# Antibody Substitutions on the Acidic, Histidine-Bearing Face of a DUF3104 Domain Protein

A histidine set among acidic residues marks the site examined here, on a DUF3104 domain-containing protein from *Euhalothece natronophila*. The binder is an antibody Fv. All structures and binding effects below are computed; plausible as they may be, none has been measured.

Target sequence: MSDENHTVFYGLRTEPDTDSPMQVAMVVNMGGDPLTVTLGDWLQLDLEEWEIAIASPGVTIEDLHAFELSDSQGVLLKPKKQ

Starting Fv sequence: VH: QVQLQQSGADLVRPGASVKLSCTASGFIFPGLSIHWVKQRPEQGLEWIGRINLYRGTAKYAPKFQDKATLTADTSSNTAYLQLSSLTSEDTAVYYCGRNNDKISWGQGTTLTVSS VL: DIVMTQSQKLMSTSVGDRVSITCKASQIVKNRLAWYQQKPGQSPKPLIYLASFRDTGVPDRFTGSGSGTDFTLTINNVQSDDLADYFCLQLLDYPFTFGAGTKLELK

Computed backbone of the complex, before any changes:
Amino acid sequence: MSDENHTVFYGLRTEPDTDSPMQVAMVVNMGGDPLTVTLGDWLQLDLEEWEIAIASPGVTIEDLHAFELSDSQGVLLKPKKQ
Amino acid sequence: QVQLQQSGADLVRPGASVKLSCTASGFIFPGLSIHWVKQRPEQGLEWIGRINLYRGTAKYAPKFQDKATLTADTSSNTAYLQLSSLTSEDTAVYYCGRNNDKISWGQGTTLTVSS
Amino acid sequence: DIVMTQSQKLMSTSVGDRVSITCKASQIVKNRLAWYQQKPGQSPKPLIYLASFRDTGVPDRFTGSGSGTDFTLTINNVQSDDLADYFCLQLLDYPFTFGAGTKLELK
Repeated sequence: MSDENHTVFYGLRTEPDTDSPMQVAMVVNMGGDPLTVTLGDWLQLDLEEWEIAIASPGVTIEDLHAFELSDSQGVLLKPKKQ
Repeated sequence: QVQLQQSGADLVRPGASVKLSCTASGFIFPGLSIHWVKQRPEQGLEWIGRINLYRGTAKYAPKFQDKATLTADTSSNTAYLQLSSLTSEDTAVYYCGRNNDKISWGQGTTLTVSS
Repeated sequence: DIVMTQSQKLMSTSVGDRVSITCKASQIVKNRLAWYQQKPGQSPKPLIYLASFRDTGVPDRFTGSGSGTDFTLTINNVQSDDLADYFCLQLLDYPFTFGAGTKLELK
């Protein structure tokens, strides 16, 4: 899902106070150059059901489907509340 | 890379029901959605609906809301399209596809409804 | 429903030519527009997504452009292998809707 200069993670986390595991996805640009990220293709996600939880300082996202990350920037996504 | 394998061609009688399958293999992200479309030569491609394999939730095109039922089995990574009360208008090739900013299709399943 | 119109049903071309295939949406679809190639007896093959991004393995002689309502697929240096049906798909709002297609054939 990622090449050697880009890292994609996702996982399940069980919270003591919830009945459902939480899934998150993360993309980080480790490649040195600015990168256009196409999350729907990269993560195979239905982006209508996901939202940004955390973004690195300086990240501007006008379109979740395609946006730019500078070197060492990343984003963390979480499922939208049902 | 996720591969989609669809069930084989089927020949059924009017009035019956049929259940077509679409199995995903390879590395599958949580939250993968499977779309279904119908293709006929005169009518082109029509989107039937989609189902989220993780949540099991489906959305339908209004035209297909009383014709199609989408279900999923997360243990086998298989999505199903059930078509009810079959008529000759249901004769078509049906594709499943995985969701992202493009849809990548399986090989298609030919359904023939004939008396 | 968003109507996707491909005004040219059939286009004749020669090997080596440049061809532009258009797709017009009845309302704004932003960049949620994909282009597909389909040959007889085959599944549609994705070419372009988000209006302008090439799918993996698609030659760079295929380019997508446009946004909003007016979209163009351009094929430079047409090859005989490019003779196929081409159609667009909007992926902004349900129900997702397809153009009727443009058949590219050799003069």

Residues are numbered sequentially along each chain. In the starting model, the target's His65 meets heavy-chain Asp101 and light-chain Arg32 and Leu50. Heavy-chain Arg50, Arg55 and Lys102 face the target's acidic residues, while light-chain Phe53 covers its Thr36, Thr38 and Ala66. Each variant is compared with the parent, the best-ranked design so far.

## Heavy-chain Phe27Gln, Phe29Met and Ser33Asn with light-chain Tyr49Phe

Three substitutions fall in CDR-H1, where Phe27 packs on the target's Tyr10, Phe29 covers Val8, Tyr10, Leu43 and Gln44, and Ser33 hydrogen-bonds to Asp46. The fourth is in the light-chain framework, where Tyr49 packs on and hydrogen-bonds to Thr38 and Asp41. The variant is predicted to improve binding and becomes the parent. Gln27 has no steady contact, Met29 keeps only Tyr10, Asn33 retains the Asp46 bond, and Phe49 keeps its packing without the hydrogen bonds. Contacts shrink overall, so they do not explain the gain, nor can it be assigned to one substitution.

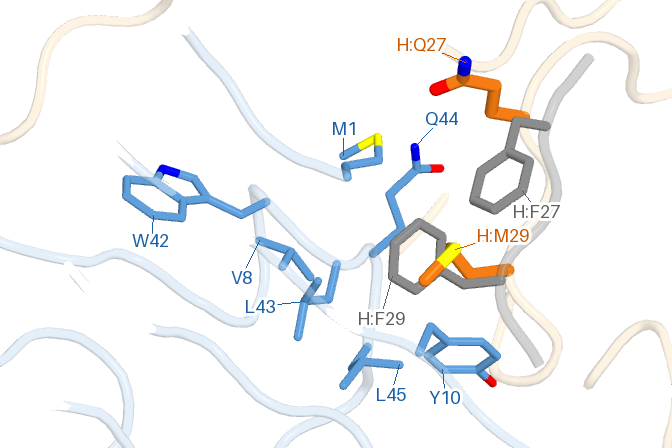
Heavy-chain Phe29Met and Phe27Gln near target residues including Tyr10, Leu43 and Gln44, with old side chains gray, new ones orange and the target blue. In every panel, a dashed line is a polar contact in that particular model; the text follows the consensus of the predictions, so the two can differ.

## Light-chain Phe53Tyr

Phe53, in CDR-L2, packs on the target's Thr36, Thr38 and Ala66. This single substitution is predicted to weaken binding, and the parent stays. Tyr53 touches the same three residues, so the contacts offer no explanation; the added hydroxyl may simply be poorly accommodated there.

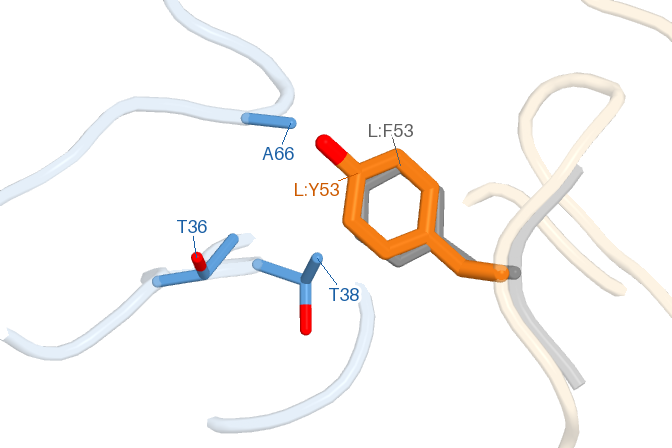
Light-chain Phe53Tyr beside the target's Thr36, Thr38 and Ala66.

## Heavy-chain Met29Trp, Arg98Gln and Asn100Asp with light-chain Phe49Leu

In the parent, heavy-chain Met29 packs on Tyr10, Arg98 lies marginally near Gln44, and Asn100 packs on Asp46; light-chain Phe49 packs on Thr38 and Asp41. Together, the four substitutions are computed to be unfavorable, and the parent is retained. Trp29 reaches Gln23, Leu43 and Leu45, and Asn99 gains hydrogen bonds to Asp41, yet Leu49 gives up Thr38. Asp100 also places a negative charge near the target's Asp46, a plausible but unisolated cost.

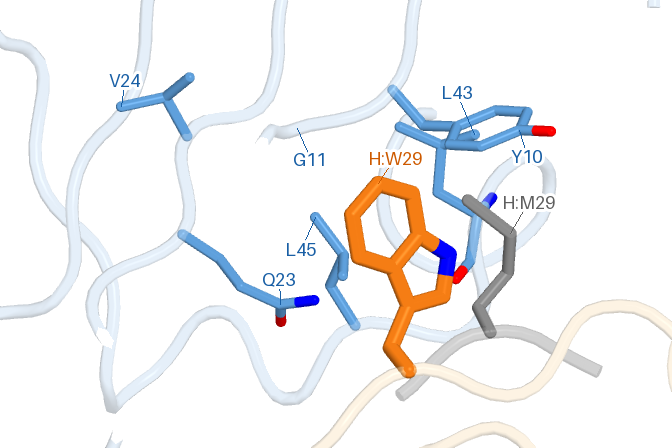
Heavy-chain Met29Trp among target residues including Tyr10, Gln23, Leu43 and Leu45.

## Heavy-chain Gly31Asp, Asn99Pro and Asp101Glu with light-chain Phe49Thr

Heavy-chain Gly31 makes only slight contact with Gln44 and Asp46. In CDR-H3, Asn99 hydrogen-bonds to the backbone of Gln44, and Asp101 both packs on and hydrogen-bonds to His65. Light-chain Phe49 lies on Thr38 and Asp41. This variant is predicted to destabilize the complex severely, leaving the parent in place. Its placement on the target is too uncertain for new contacts to be read. Proline cannot replace the polar side chain of Asn99, which may contribute, but the four effects are inseparable.

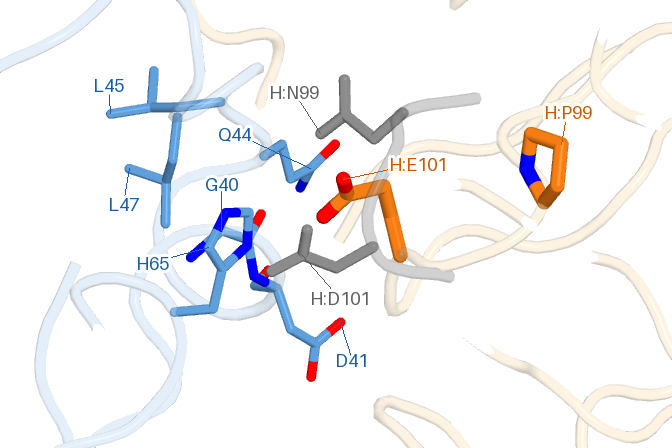
Heavy-chain Asp101Glu and Asn99Pro, laid onto the earlier design's pose, near target residues including Gln44 and His65.

## Heavy-chain Arg55Tyr, Arg98Gln and Asp101Tyr with light-chain Phe53Leu

Heavy-chain Arg55 sits at the edge of Glu49 and Arg98 at the edge of Gln44, whereas Asp101 engages His65 directly. Light-chain Phe53 packs on Thr36, Thr38 and Ala66. Binding is predicted to be strongly impaired by the combination, so the parent is unchanged. Again no dependable arrangement emerges. Tyrosine at 101 removes an acidic partner of His65, one possible contributor among four.

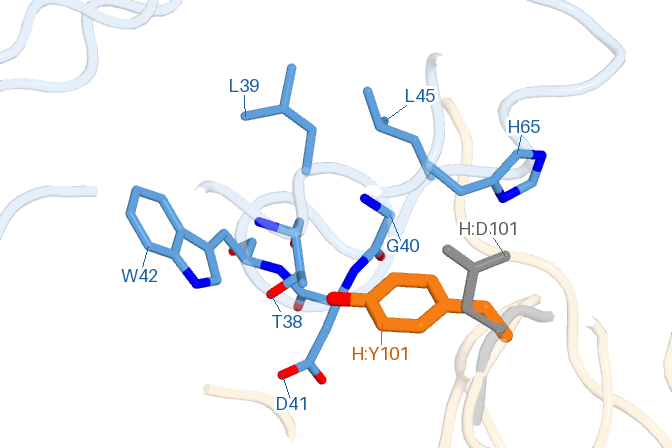
Heavy-chain Asp101Tyr, laid onto the earlier design's pose, near target residues including Gly40, Asp41 and His65.

## Heavy-chain Arg98Gln

Taken alone, this CDR-H3 substitution replaces an arginine that only grazes the target's Gln44. It is predicted to leave binding essentially unchanged, and the parent is kept. Gln98 is equally peripheral, while neighboring Asn99 gains a hydrogen bond to Asp41. The neutral result fits the slight role of the original side chain.

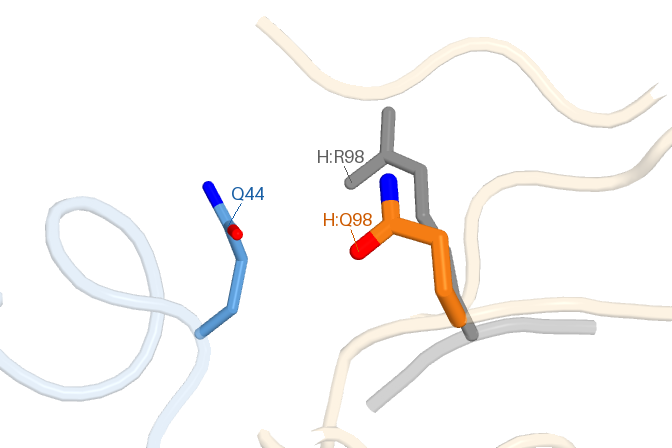
Heavy-chain Arg98Gln beside the target's Gln44.

## Heavy-chain Gly31Met, Arg98Asp and Asp101Ser with light-chain Arg32Lys

Heavy-chain Gly31 and Arg98 both lie at the margin of the interface, near Gln44, with Gly31 also near Asp46. Asp101 holds His65. Light-chain Arg32, in CDR-L1, forms salt bridges with Glu48 and Asp63 and also hydrogen-bonds to His65. The variant is computed to be highly unfavorable, and the parent remains. The model does not settle on a trustworthy pose. Replacing Arg98 with an acid adds negative charge facing an already acidic target, which may contribute to the loss.

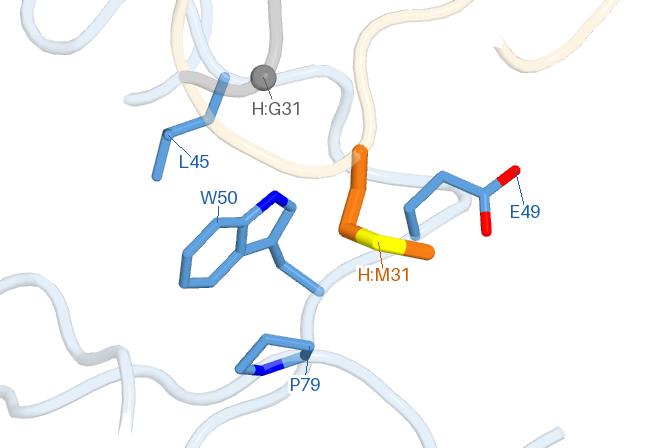
Heavy-chain Gly31Met near the target's Leu45, Glu49, Trp50 and Pro79.

## Heavy-chain Asn33Asp with light-chain Arg32Lys, Leu50Tyr and Tyr94Phe

Heavy-chain Asn33 hydrogen-bonds to Asp46. On the light chain, Arg32 bridges Glu48 and Asp63 and contacts His65, Leu50 packs on His65, and Tyr94 grazes Asp46. Together these substitutions are predicted to weaken binding greatly; the parent stands. The pose shifts: Asp33 and Lys32 keep only marginal contacts, Phe94 has none that is steady, and Tyr50 packs on Asp63 and His65. Light-chain Asn31 also loses its bond to Asp63. Asp33 brings like charge toward Asp46, a likely but unisolated penalty.

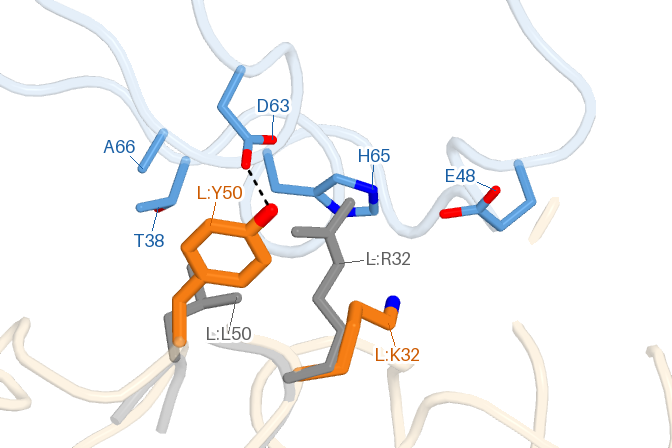
Light-chain Arg32Lys and Leu50Tyr near the target's Glu48, Asp63 and His65.

## Light-chain Phe53Val

The CDR-L2 position is tested alone again, with Phe53 still covering Thr36, Thr38 and Ala66 in the parent. Valine is predicted to impair binding severely, and the parent is retained. Val53 reaches only the edge of Thr38. Its smaller, non-aromatic side chain probably leaves too much of this surface uncovered.

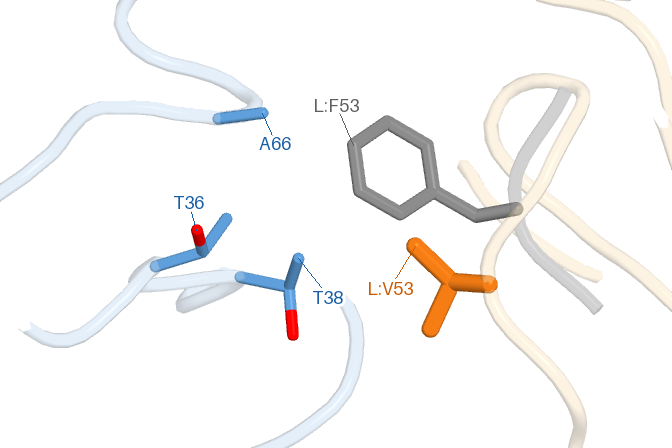
Light-chain Phe53Val beside the target's Thr36, Thr38 and Ala66.

## Heavy-chain Asn100Thr and Asp101Trp with light-chain Phe53Val and Tyr94Trp

Heavy-chain Asn100 packs on Asp46, and Asp101 binds His65. Light-chain Phe53 packs on Thr36, Thr38 and Ala66, while Tyr94 grazes Asp46. The complex is predicted to be strongly destabilized, and the parent carries on. No reliable pose is available to interpret. Phe53Val is already costly alone in the predictions, so the other three substitutions cannot be judged here.

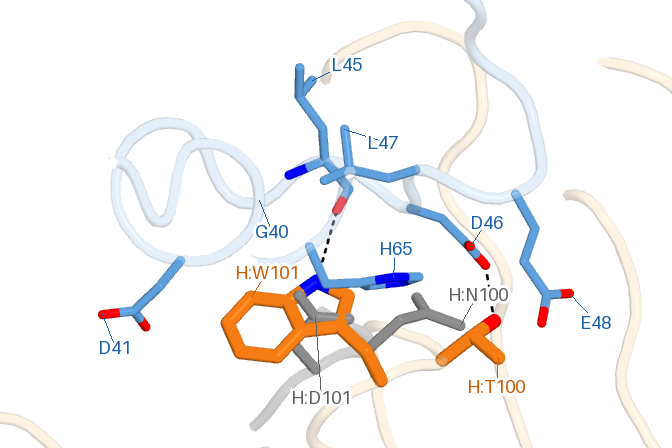
Heavy-chain Asp101Trp and Asn100Thr, with target residues including Asp46 and His65.

## Heavy-chain Gly31Ser

Gly31, in CDR-H1, lies loosely against Gln44 and Asp46. Serine there is computed to be neutral, and the parent is unchanged. Ser31 hydrogen-bonds to the backbone of Gln44, yet this extra polar contact brings no predicted gain. The cost of burying polar groups may offset it.

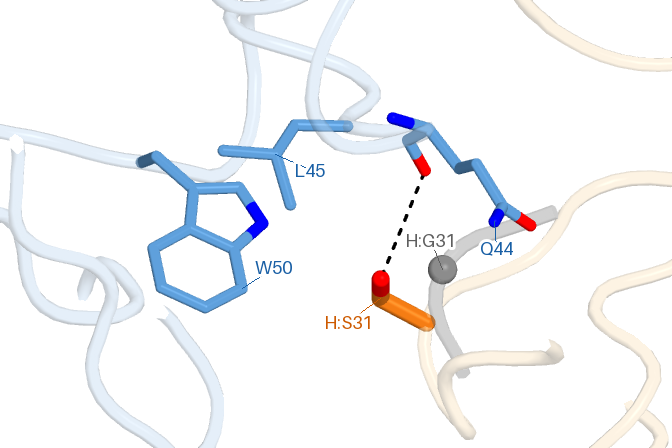
Heavy-chain Gly31Ser near the target's Gln44, Leu45 and Trp50.

## Heavy-chain Leu32Gln and Asn99Tyr

Leu32, in CDR-H1, scarcely meets Gln44, whereas Asn99, in CDR-H3, packs on that residue and hydrogen-bonds to its backbone. The pair is predicted to strengthen binding, and both substitutions enter the new parent. Gln32 remains peripheral, now near Leu45, and Tyr99 packs on Asp46. Met29 additionally packs on Leu45 and Trp50, and the backbone of Pro30 hydrogen-bonds to Trp50. The larger aromatic side chain at 99 may help, though this variant does not separate the two changes.

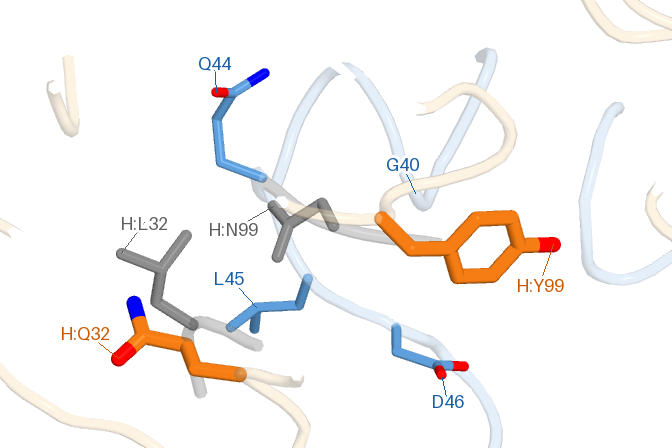
Heavy-chain Asn99Tyr and Leu32Gln near the target's Gly40, Gln44, Leu45 and Asp46.

## Light-chain Asp55Asn

Asp55, in CDR-L2, places a negative charge close to the target's Asp41. Removing that charge is predicted to make no real difference, so Asp55 stays in the parent. Asn55 has no steady contact. Elsewhere, heavy-chain Asn33 gains Glu49 and Asp101 gains the backbone of Gly40, but Asn52 loses its bond to Glu49. Any relief of repulsion is apparently small or offset.

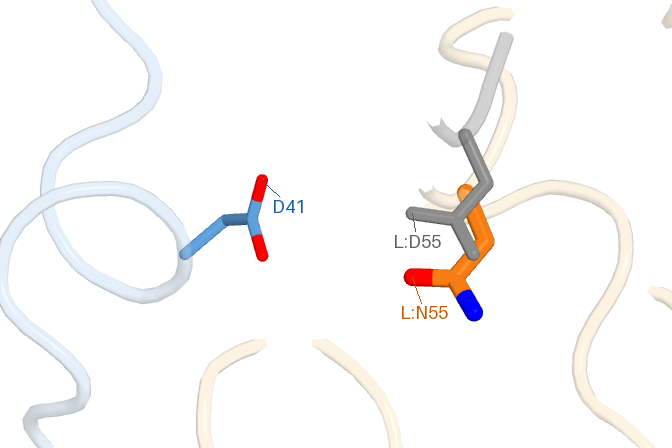
Light-chain Asp55Asn beside the target's Asp41.

## Heavy-chain Met29Phe, Tyr99Phe and Asn100Thr with light-chain Phe49Tyr

In the current parent, heavy-chain Met29 packs on Tyr10, Gln23, Leu45 and Trp50, Tyr99 on Asp46, and Asn100 on Gln44 and Leu45. Light-chain Phe49 packs on Thr38 and Asp41. The variant is predicted to impair binding severely, and the parent is kept. Phe29 loses Gln23 and Trp50, and Phe99 has no steady contact. Thr100 hydrogen-bonds to the backbone of Gly40, and Tyr49 bonds to Asp41 but leaves Thr38. Losing the polar hydroxyl at 99, near Asp46, may matter, but nothing isolates it.

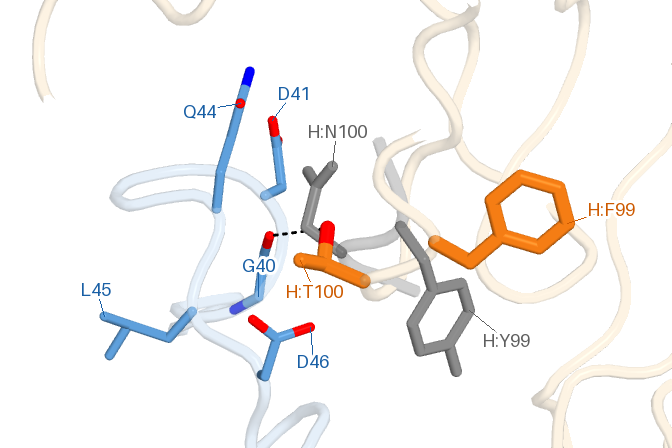
Heavy-chain Asn100Thr and Tyr99Phe near target residues including Gly40, Gln44 and Asp46.

## Heavy-chain Gln32Leu

This substitution restores the earlier leucine while keeping Tyr99; Gln32 only skirts the target's Leu45. It is predicted to improve binding and is carried forward. Leu32 makes no steady contact. Asn33 gains Glu49 and Asp101 gains the backbone of Gly40, but similar shifts accompany the neutral Asp55Asn variant, so they do not explain the gain. The benefit may be indirect, with leucine better suited to its nonpolar surroundings within the antibody.

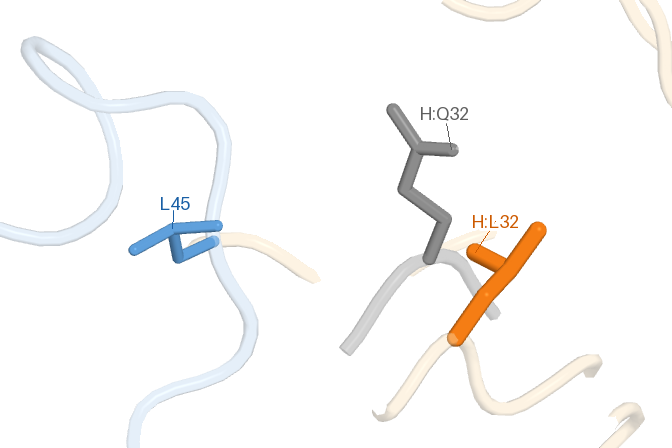
Heavy-chain Gln32Leu near the target's Leu45.

## The best design

The last variant ranks best overall, with a large predicted improvement over the start. It differs from the starting design by heavy-chain Phe27Gln, Phe29Met, Ser33Asn and Asn99Tyr, and light-chain Tyr49Phe.

Final Fv sequence: VH: QVQLQQSGADLVRPGASVKLSCTASGQIMPGLNIHWVKQRPEQGLEWIGRINLYRGTAKYAPKFQDKATLTADTSSNTAYLQLSSLTSEDTAVYYCGRYNDKISWGQGTTLTVSS VL: DIVMTQSQKLMSTSVGDRVSITCKASQIVKNRLAWYQQKPGQSPKPLIFLASFRDTGVPDRFTGSGSGTDFTLTINNVQSDDLADYFCLQLLDYPFTFGAGTKLELK

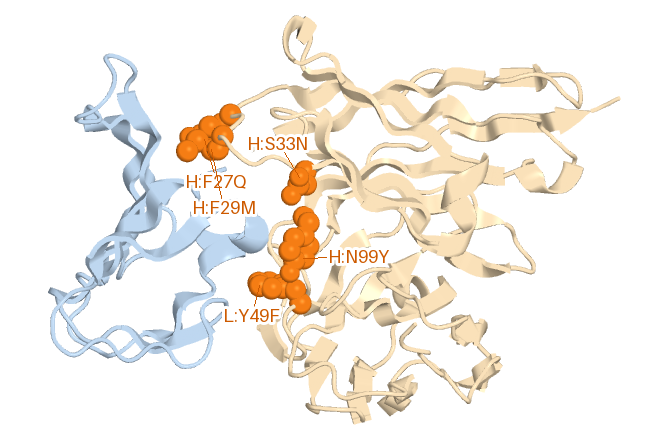
The whole final complex, with the target pale blue, the binder pale orange and the side chains that differ from the start shown as orange spheres.

## What this target wants from a binder

The predictions favor an aromatic, nonpolar side chain at light-chain 53, against Thr36 and Thr38. Phenylalanine is preferred; tyrosine alone is worse and valine alone much worse. They also favor tyrosine at heavy-chain 99, beside Asp46: the final design differs from the first improved parent only there, which credits Asn99Tyr itself. Leucine is preferred to glutamine at heavy-chain 32, despite its lack of steady contact.

Other lessons are less certain because the substitutions came together. Heavy-chain Asp101 and light-chain Arg32 pair with His65, and Arg32 also with Asp63; every variant replacing either is predicted to be far worse, so keeping both is prudent. Basic side chains at heavy-chain 50, 55 and 102 suit Glu48, Glu49 and Asp41. Methionine at heavy-chain 29 and phenylalanine at light-chain 49 belong to the best design, but neither is tested alone.

Added acids facing Asp46 and its neighbors are best avoided, as they appear only in weaker variants, though never in isolation. Heavy-chain 31 and 98 and light-chain 55 tolerate serine, glutamine and asparagine respectively, with little predicted effect. An extra hydrogen bond is therefore no guarantee of stronger predicted binding.